Engineer: The target is a DUF4336 domain-containing protein from Alphaproteobacteria.

Target sequence: MTSFIPYAPLNVPKPFGEDIWIVDGPEIRMDFGPGSFPFPTRMTVVRVDGALWIHSPIAPDEALFDAIDRLGTVAWLVAPNSIHYWYVADWQERYPGARTAAVPGLDTKAKRPFRIDAWLGDAIDGWPEPVDTILVPGTTVTEAVFFHRPSRTVLLTDLIENFEPQRARSALTRSIIRLAGVAHLRGRTPPDMRLTFWPKRSAVRAAVEGILDWDCERVVMAHGLPYDSGGAAELRRALGWAV

Starting nanobody, with each chain numbered straight through from its first residue: QVQLVESGGGLVQAGGSLRLSCAASGRTFSTSPMGWFRQAPGKEREIVGAIFPSGRIAYYADSVRGRVTISRDYAQNTVYLQMNSLKPEDTAVYYCAAIRRTRAYIVVDESSYDYWGQGTQVTVSS

In silico complex, binder last:
């Protein structure tokens, strides 16, 4: 039995906007030294001229691969921070022609090796034109934040978490997400992650100003309920700590 | 191909004002963040400030905050740096720079900037 009620169906591309889909994946447990916490997984798919750009690949599944193949040709695999890379190697095996982009430092930090073809932070030839990218530099975790212009969607990973307490099966889990301030309707940056940004707060503030300047409609994050409207206001609220 | 040309530099007395201009050519002006940098003799180049394509200010360095204003003129494809209350410490070569539209960038990092002007000298006498 999973710790969260899943966003069923799993492993199915669900339209989220123009040429953008979200795919909810199986729950995994993330280690934090002496303990662990359950996280539902999520992948985002963007299509540009028949080519697919895959953000935060989730666990491999044959039905998922079949559905992805019907959407287009996988051209990019993206590891947006040093946490959401685990399944990239599995997707490289299935799609050996795809190029992989990763945040700086992931070549030495990753516990499962995978090929890195491009560094987020460098100029990248062949990058999808409608996908803008800003880096939010942290001391522990740097997160690449993306904007898909046609759907006006901001793609986050861990910068905002927006768990629905009613989907947590135990009172302990519900209490943890409320105490950490990551519960919907008021999802935000987890407190521990905010501390890791403090030494680079000037650069982080400028990055958040750029994210807010996109004036998005939609927001997707790795964990919790996405915002399918009103995204700009939700980002101003959730990221206000940085400005 | 983007070309950036700075102008408006020169000699000015301490306490004076100066406006630098950066004329941009090509398609990048309306879609790219732009920054002003300066390099004083014997020092590393440093960011002065940056402005988003929308006209929103991204950053002003603490050393110039309250004394400078960055603005854009979309009709002339030009970015301005207005500097007031100038000090001898502001003496430097000033550069205009722009970020490639599809780059994953950190707007305060010099390494994010792909296009650079040749620079214009500002000299502040005491």
């Amino acid at each position: 039995m999973t710790s969260f009620i899943p966003y069923a169906p799993l492993n199915v591309p669900k339209p989220f906007g123009e040429d953008i889909w979200i795919v909810d994946g199986p729950e995994i447990r993330m280690d934090f030294g002496p303990g662990s916490f359950p996280f539902p997984t999520r992948m985002t798919v963007v299509r540009v001229d028949g080519a697919l750009w895959i953000h935060s690949p989730i666990a491999p599944d044959e039905a998922l691969f079949d559905a992805i193949d019907r959407l287009g040709t996988v051209a990019w695999l993206v590891a947006p921070n040093s946490i959401h890379y685990w399944y990239v190697a599995d997707w490289q095996e299935r799609y050996p022609g795809a190029r992989t982009a990763a945040v700086p430092g992931l070549d030495t930090k990753a516990k499962r090796p995978f090929r890195i073809d491009a560094w987020l932070g460098d100029a990248i030839d062949g990058w999808p034109e409608p996908v803008d990218t800003i880096l939010v530099p942290g001391t522990t975790v740097t997160e690449a934040v993306f904007f898909h212009r046609p759907s006006r969607t901001v793609l986050l990973t861990d910068l905002i978490e927006n768990f629905e307490p009613q989907r947590a099966r135990s009172a302990l889990t519900r209490s943890i997400i409320r105490l950490a301030g990551v519960a919907h309707l008021r999802g935000r940056t987890p407190p521990d992650m905010r501390l890791t940004f403090w030494p680079k707060r000037s650069a982080v503030r400028a990055a958040v100003e750029g994210i807010l300047d996109w004036d998005c409609e939609r927001v997707v994050m790795a964990h919790g309920l996405p915002y399918d409207s009103g995204g700009a206001a939700e980002l101003r609220r959730a990221l206000g700590w940085a400005v | 191909q983007v070309q950036l040309v700075e102008s408006g530099g020169g000699l000015v007395q301490a306490g004076g004002s100066l406006r630098l201009s950066c004329a941009a050519s090509g398609r990048t002006f309306s879609t790219s963040p732009m920054g002003w940098f300066r390099q004083a003799p014997g020092k590393e180049r440093e960011i002065v400030g940056a402005i988003f394509p929308s006209g929103r200010i991204a950053y002003y360095a603490d050393s110039v905050r309250g004394r400078v204003t960055i603005s854009r003129d979309y009709a002339q494809n030009t970015v301005y740096l207005q500097m007031n209350s100038l000090k001898p410490e502001d003496t430097a070569v000033y550069y205009c720079a722009a970020i490639r539209r599809t780059r994953a960038y950190i707007v305060v990092d010099e390494s994010s900037y792909d296009y650079w002007g040749q620079g214009t000298q500002v000299t502040v006498s005491s």

Analyst: Everything said here about structure or binding comes from computation; none of it has been measured in a laboratory.

Engineer: The first variant is S54->N + T102->S. What do those residues do in the parent, the best design so far, and what happens?

Analyst: S54, in CDR2, hydrogen-bonds to the target's D213. T102, in CDR3, only grazes the target's W127 and E129.

Predicted binding is far weaker, so the parent stays. The model finds no dependable placement for this variant, which leaves no new contacts to read. Asparagine is bulkier than serine, and that may be poorly tolerated beside D213, but the two edits can't be separated.

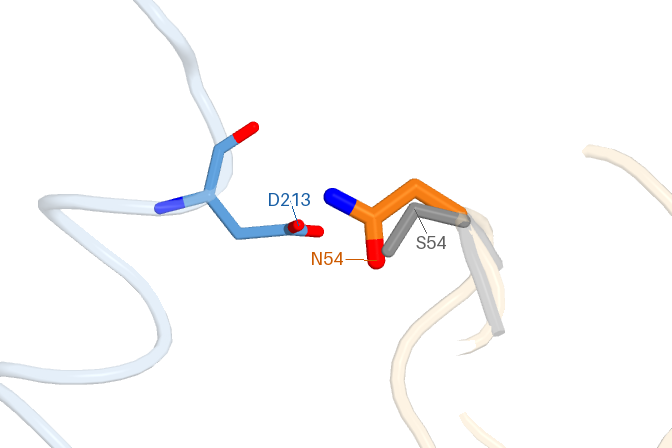
S54->N laid onto the parent's pose near target residue D213, with the old side chain in gray, the new one in orange and the target in blue. Each close-up shows one of several predicted models, with close polar atoms joined by dashes; the text follows the consensus of the predictions, so the two can differ.

Engineer: Next is a single edit in CDR2, F52->Y. What does F52 touch?

Analyst: It packs against E209, G210 and D213 of the target.

This variant is predicted to bind far better, and it becomes the parent. Y52 still packs on E209 and G210, and its side chain now hydrogen-bonds to the backbone of the target's A206. R56 of the binder also gains packing on E209. The likely reason is that tyrosine keeps the aromatic ring and adds a polar hydroxyl. With only one edit made, the gain belongs to it.

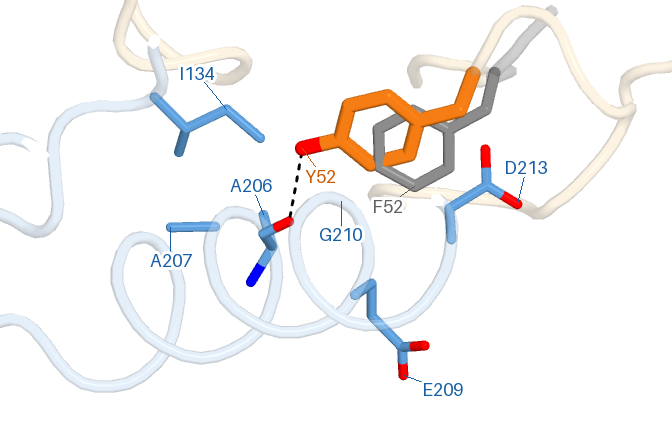
F52->Y beside target residues A206, E209, G210 and D213.

Engineer: Now S54->N + I57->R, both in CDR2.

Analyst: S54 still hydrogen-bonds to D213. I57 makes only slight contact with E209, so a greasy side chain sits near an acidic one.

Predicted binding is far weaker, and the parent is unchanged. Again the complex has no trustworthy pose, so whether R57 reaches E209 can't be told. S54->N has now appeared in two failing pairs, which makes it a suspect, though not a proven culprit.

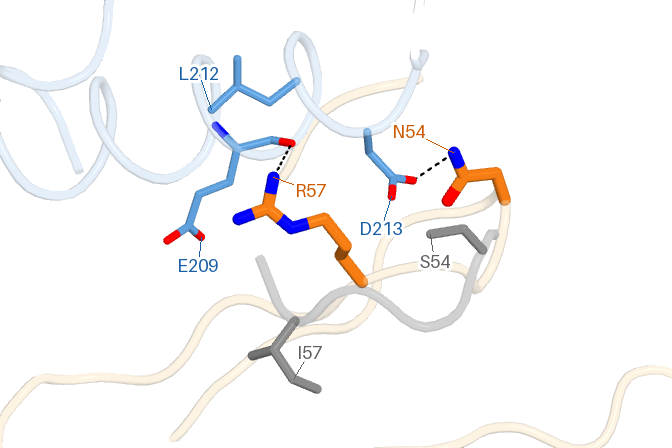
S54->N and I57->R near target residues E209, L212 and D213.

Engineer: What about P53->S + I57->R? That puts the same arginine beside a different CDR2 edit.

Analyst: P53 has no steady contact with the target, and I57 is still just brushing E209.

The variant is predicted to bind better and is carried forward. R57 forms a salt bridge with E209 and packs on L212 and D213, while the backbones of S53 and S54 hydrogen-bond to D213. Y52 adds packing on D213, and Y59 gains a hydrogen bond to S202. In exchange, R56 loses its contacts with E209. A positive side chain facing an acidic residue is the plain explanation, but the share owed to P53->S is unknown.

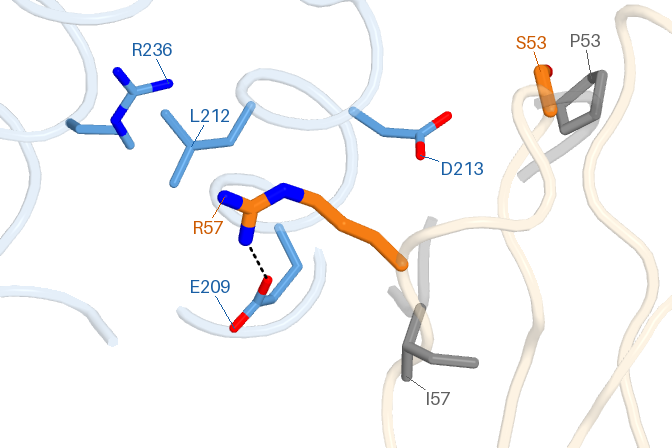
P53->S and I57->R, with the old binder laid onto the new pose, near target residues E209, L212 and D213.

Engineer: Then Y52->W + T102->Y, one edit in CDR2 and one in CDR3.

Analyst: Y52 hydrogen-bonds to the backbone of A206 and packs on E209, G210 and D213. T102 now packs on the target's W127.

Predicted binding drops by a large margin, and the parent holds. No reliable pose emerges. Both edits bring in larger side chains, so crowding is a reasonable guess, but the pair doesn't show which one does the harm.

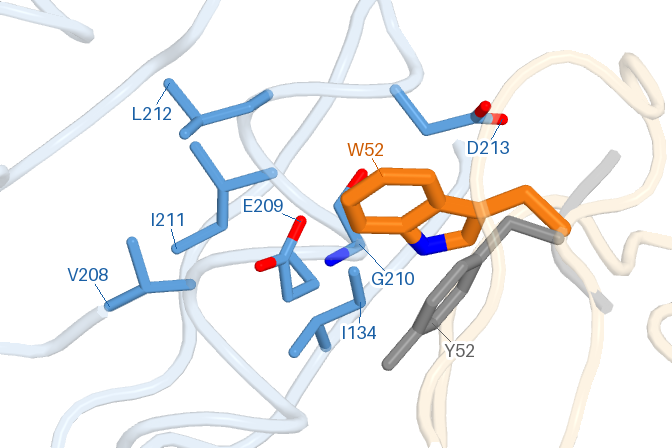
Y52->W laid onto the parent's pose near target residues E209, G210, L212 and D213.

Engineer: Y52->F + R56->K takes the hydroxyl away again and swaps one positive residue for another.

Analyst: Y52 has the contacts just described. R56 forms a salt bridge with the target's D215.

Predicted binding is essentially level, so the parent is kept. F52 still packs on E209, G210 and D213 but loses the bond to A206, and K56 merely skims D213. The backbone of R57 gains a hydrogen bond to D213, while Y59 loses its bond to S202 and Y105 loses one backbone bond to T133. The contacts don't explain why these losses cost so little. The result does suggest that the value of the hydroxyl at 52 depends on its surroundings.

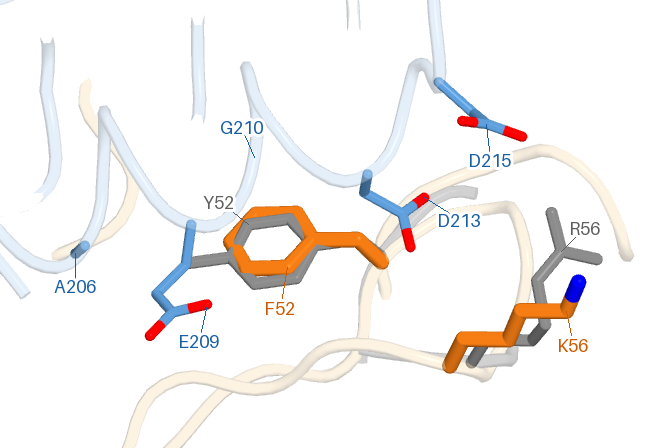
Y52->F and R56->K near target residues A206, E209, G210, D213 and D215.

Engineer: Two more in CDR2: S54->G + Y59->F.

Analyst: S54 reaches D213 through both its backbone and its side chain. Y59 hydrogen-bonds to S202 and packs on R205 and A206.

This variant is predicted to bind better and becomes the parent. G54 keeps the backbone bond to D213, and F59 keeps its packing on R205 and A206. The backbones of G55 and R56 now bond to D213 too, and the side chain of R56 bonds to D213's backbone. S53 loses its backbone bond, and R100 no longer packs on A123. Glycine's small size may let this stretch sit closer to D213, though the gain belongs to the pair.

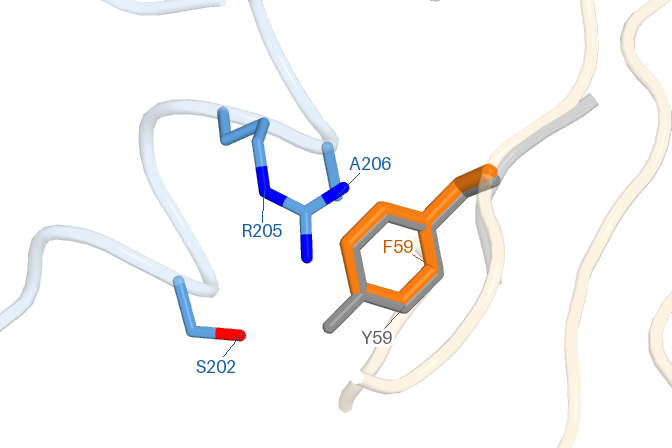
Y59->F beside target residues S202, R205 and A206.

Engineer: A single CDR3 edit now, V107->P.

Analyst: V107 packs on the target's A206.

Predicted binding is far weaker, with no dependable pose, and the parent remains. This edit stands alone, so the loss is its own. Proline is also nonpolar, so lost greasiness is an unlikely cause; its rigid backbone probably doesn't suit the loop here.

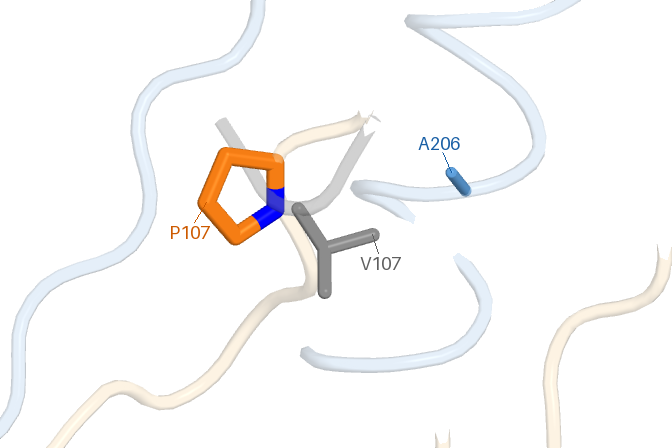
V107->P laid onto the parent's pose near target residue A206.

Engineer: G55->A + T102->I?

Analyst: In CDR2, the backbone of G55 hydrogen-bonds to D213. In CDR3, T102 packs on W127.

The variant is predicted to bind much worse and is dropped. The binder can't be placed with confidence. Even one added methyl group at 55 could be unwelcome so near D213, but isoleucine at 102 is an equally open suspect.

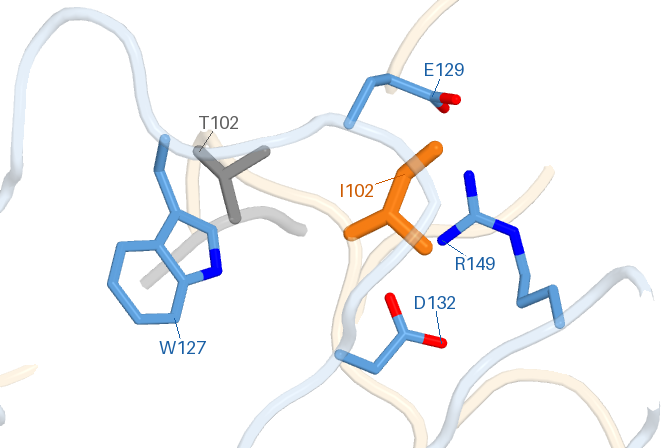
T102->I laid onto the parent's pose near target residues W127, E129, D132 and R149.

Engineer: F59->L + R103->K looks conservative on both sides.

Analyst: F59, in CDR2, packs on R205 and A206. R103, in CDR3, hydrogen-bonds through its side chain to the backbone of G121 and packs on D122 and A123.

Even so, predicted binding is far weaker, and the parent stays. The pose is unreliable. Leucine lacks the aromatic ring and lysine lacks arginine's broad, flat end group, so either contact may suffer. Keeping greasiness at 59 and charge at 103 is not enough for this pair.

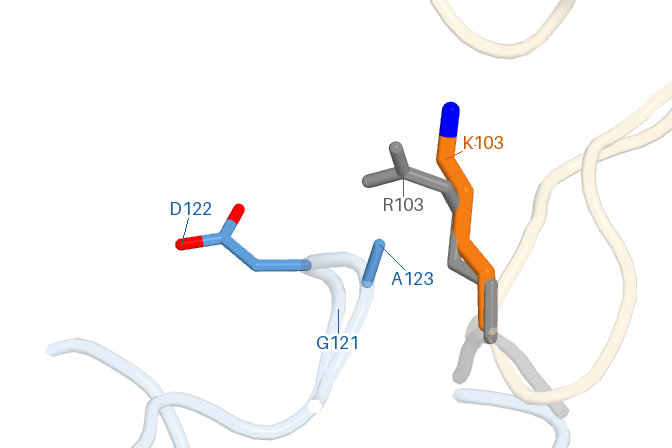
R103->K near target residues G121, D122 and A123.

Engineer: A58->H, alone, in CDR2.

Analyst: A58 does little in the parent beyond a faint contact with E209.

The variant is predicted to bind far worse, and the parent is unchanged. No convincing pose is found. As the only edit, histidine takes the blame. Its bulk is the likeliest problem, since alanine offers so little contact to lose.

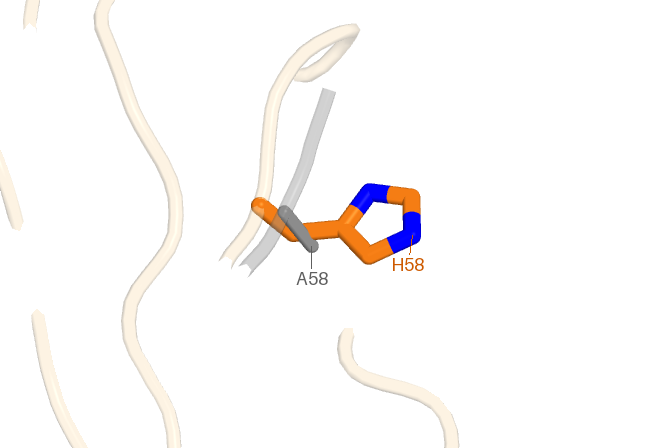
A58->H laid onto the parent's pose, with no target residue close enough to be drawn.

Engineer: Next, Y52->D + F59->Y, which restores the earlier tyrosine at 59.

Analyst: Y52 bonds to the backbone of A206 and packs on E209, G210 and D213. F59 packs on R205 and A206.

Predicted binding falls steeply, and the parent holds. The model gives no trustworthy pose. Aspartate would put a negative charge beside the acidic E209 and D213, where repulsion is likely. Tyrosine at 59 was present in an earlier parent, so it seems the less likely cause, though it isn't cleared.

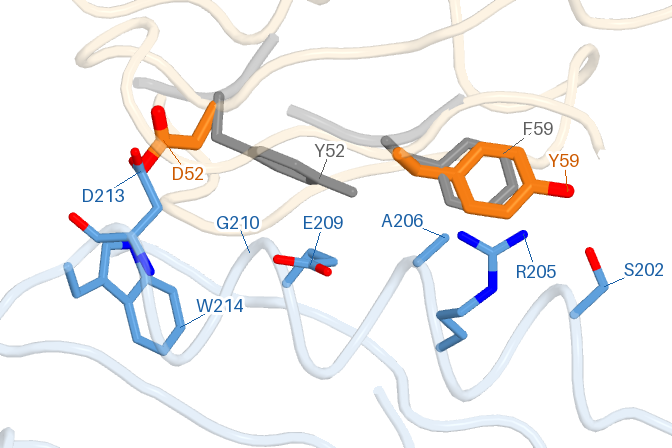
Y52->D and F59->Y laid onto the parent's pose near target residues R205, A206, E209 and D213.

Engineer: A58->D + Y105->R puts one edit in CDR2 and one in CDR3.

Analyst: A58 lightly touches E209. Y105 shares backbone hydrogen bonds with T133 and L135 of the target, and its ring packs on I134.

Predicted binding is far weaker, so nothing is carried forward. D58 still only brushes E209. R105 keeps the backbone bond to L135 but loses the one to T133 and the packing on I134. Elsewhere, R101 loses its salt bridge with D132 and its packing on D132 and R149. Trading an aromatic ring for a charged chain against I134 is a probable cost, but D58, an acid near an acid, may contribute.

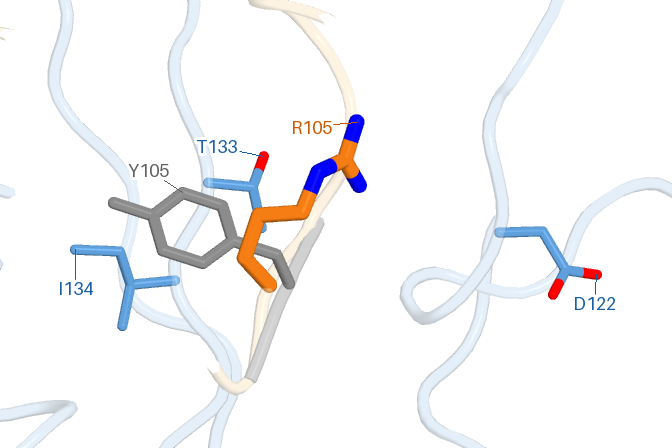
Y105->R near target residues D122, T133 and I134.

Engineer: And G55->S + I106->D?

Analyst: The backbone of G55 bonds to D213. I106, in CDR3, packs on L135 and P137.

This variant is predicted to bind worse, though the drop is smaller than in many others. The parent stays. S55 keeps the backbone bond to D213, while D106 barely meets P137 and A203. Placing a charge where a greasy side chain met L135 and P137 probably accounts for much of the loss, though S55 can't be excluded.

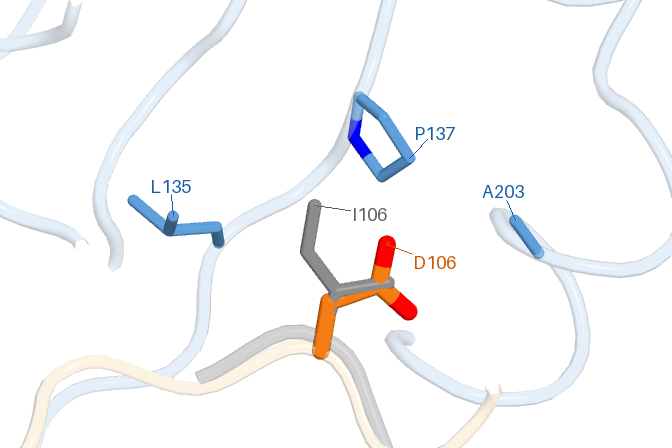
I106->D near target residues L135, P137 and A203.

Engineer: Back in CDR2, S53->G + R56->H.

Analyst: S53 is in loose contact with D132, D213 and W214. R56 bonds to D213 through its backbone, and its side chain bonds to the backbones of D213 and W214 and packs on D215.

Predicted binding is weaker, and the parent remains. H56 keeps only the backbone bond to D213, and G53 just touches that residue. R101 switches its salt bridge from D132 to E129, R57 gains packing on E209, and R100 packs on A123 again. Histidine is shorter than arginine and usually carries less positive charge, which may explain the lost reach at 56.

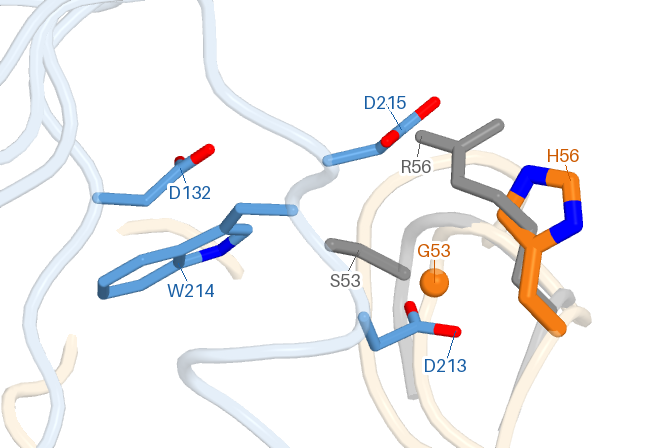
S53->G and R56->H near target residues D132, D213, W214 and D215.

Engineer: Y52->I + Y105->F?

Analyst: Y52 has its bond to A206 and its packing on E209, G210 and D213. Y105 has its backbone bonds to T133 and L135 and its packing on I134.

The variant is predicted to bind far worse, and the parent holds. There is no dependable pose. Isoleucine is greasy but not aromatic, so the loss of the ring at 52 is a plausible cause. The effect of F105 can't be isolated.

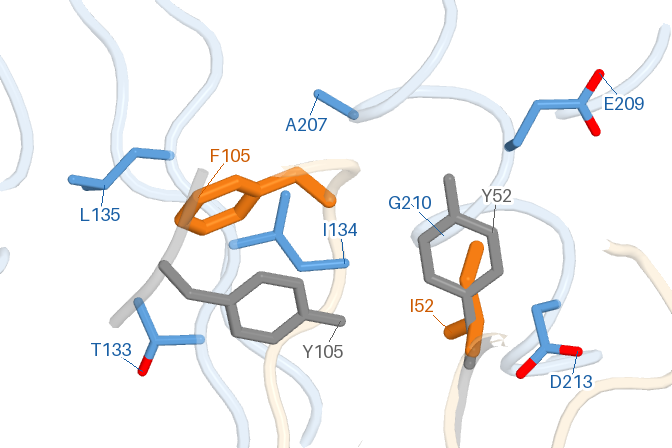
Y52->I and Y105->F laid onto the parent's pose near target residues I134, L135, E209 and D213.

Engineer: Which design finishes as the best?

Analyst: The parent formed by S54->G + Y59->F. Relative to the start it carries F52->Y, P53->S, S54->G, I57->R and Y59->F, and its predicted binding is far stronger.

Final nanobody: QVQLVESGGGLVQAGGSLRLSCAASGRTFSTSPMGWFRQAPGKEREIVGAIYSGGRRAFYADSVRGRVTISRDYAQNTVYLQMNSLKPEDTAVYYCAAIRRTRAYIVVDESSYDYWGQGTQVTVSS

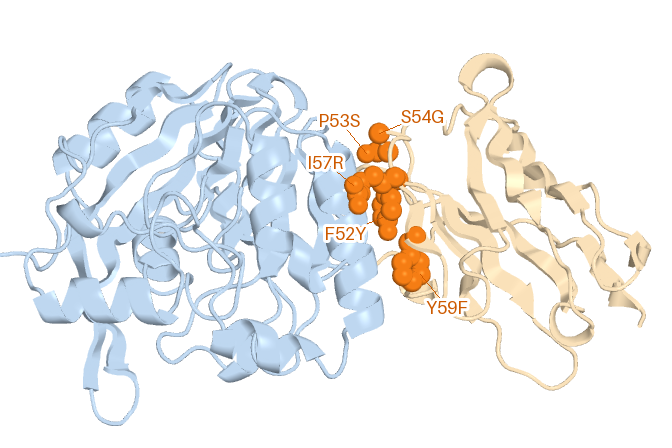
The whole final complex, with the target in pale blue, the binder in pale orange and the side chains that differ from the start as orange spheres.

Engineer: What does this target want from a binder?

Analyst: The predictions favor a CDR2 that meets the acidic patch around E209, D213 and D215. Position 52 wants an aromatic ring of moderate size. Tyrosine clearly beats phenylalanine in the starting design, but the two come out level later, when R56->K is also present. Tryptophan, aspartate and isoleucine all sit in failing pairs. Positions 56 and 57 suit positive side chains: lysine at 56 is tolerated in its pair, histidine there belongs to a weaker one, and arginine at 57 helps only in the company of P53->S.

Between them, 54 and 55 favor small residues whose backbones can reach D213. Avoid asparagine at 54, and treat additions at 55 with caution. Position 58 should stay small, since histidine alone is ruinous in the predictions. At 59, an aromatic ring packs on R205 and A206, and leucine appears only in a failing pair.

CDR3 lies along the strand from T133 to L135. Y105 supplies backbone bonds and a ring over I134, I106 wants to remain greasy against L135 and P137, and V107 should not become proline. R101 offers positive charge to D132, and R103 holds the loop at G121 to A123. T102, against W127, is best left alone: serine, tyrosine and isoleucine all appear in failing pairs, though none was tested by itself.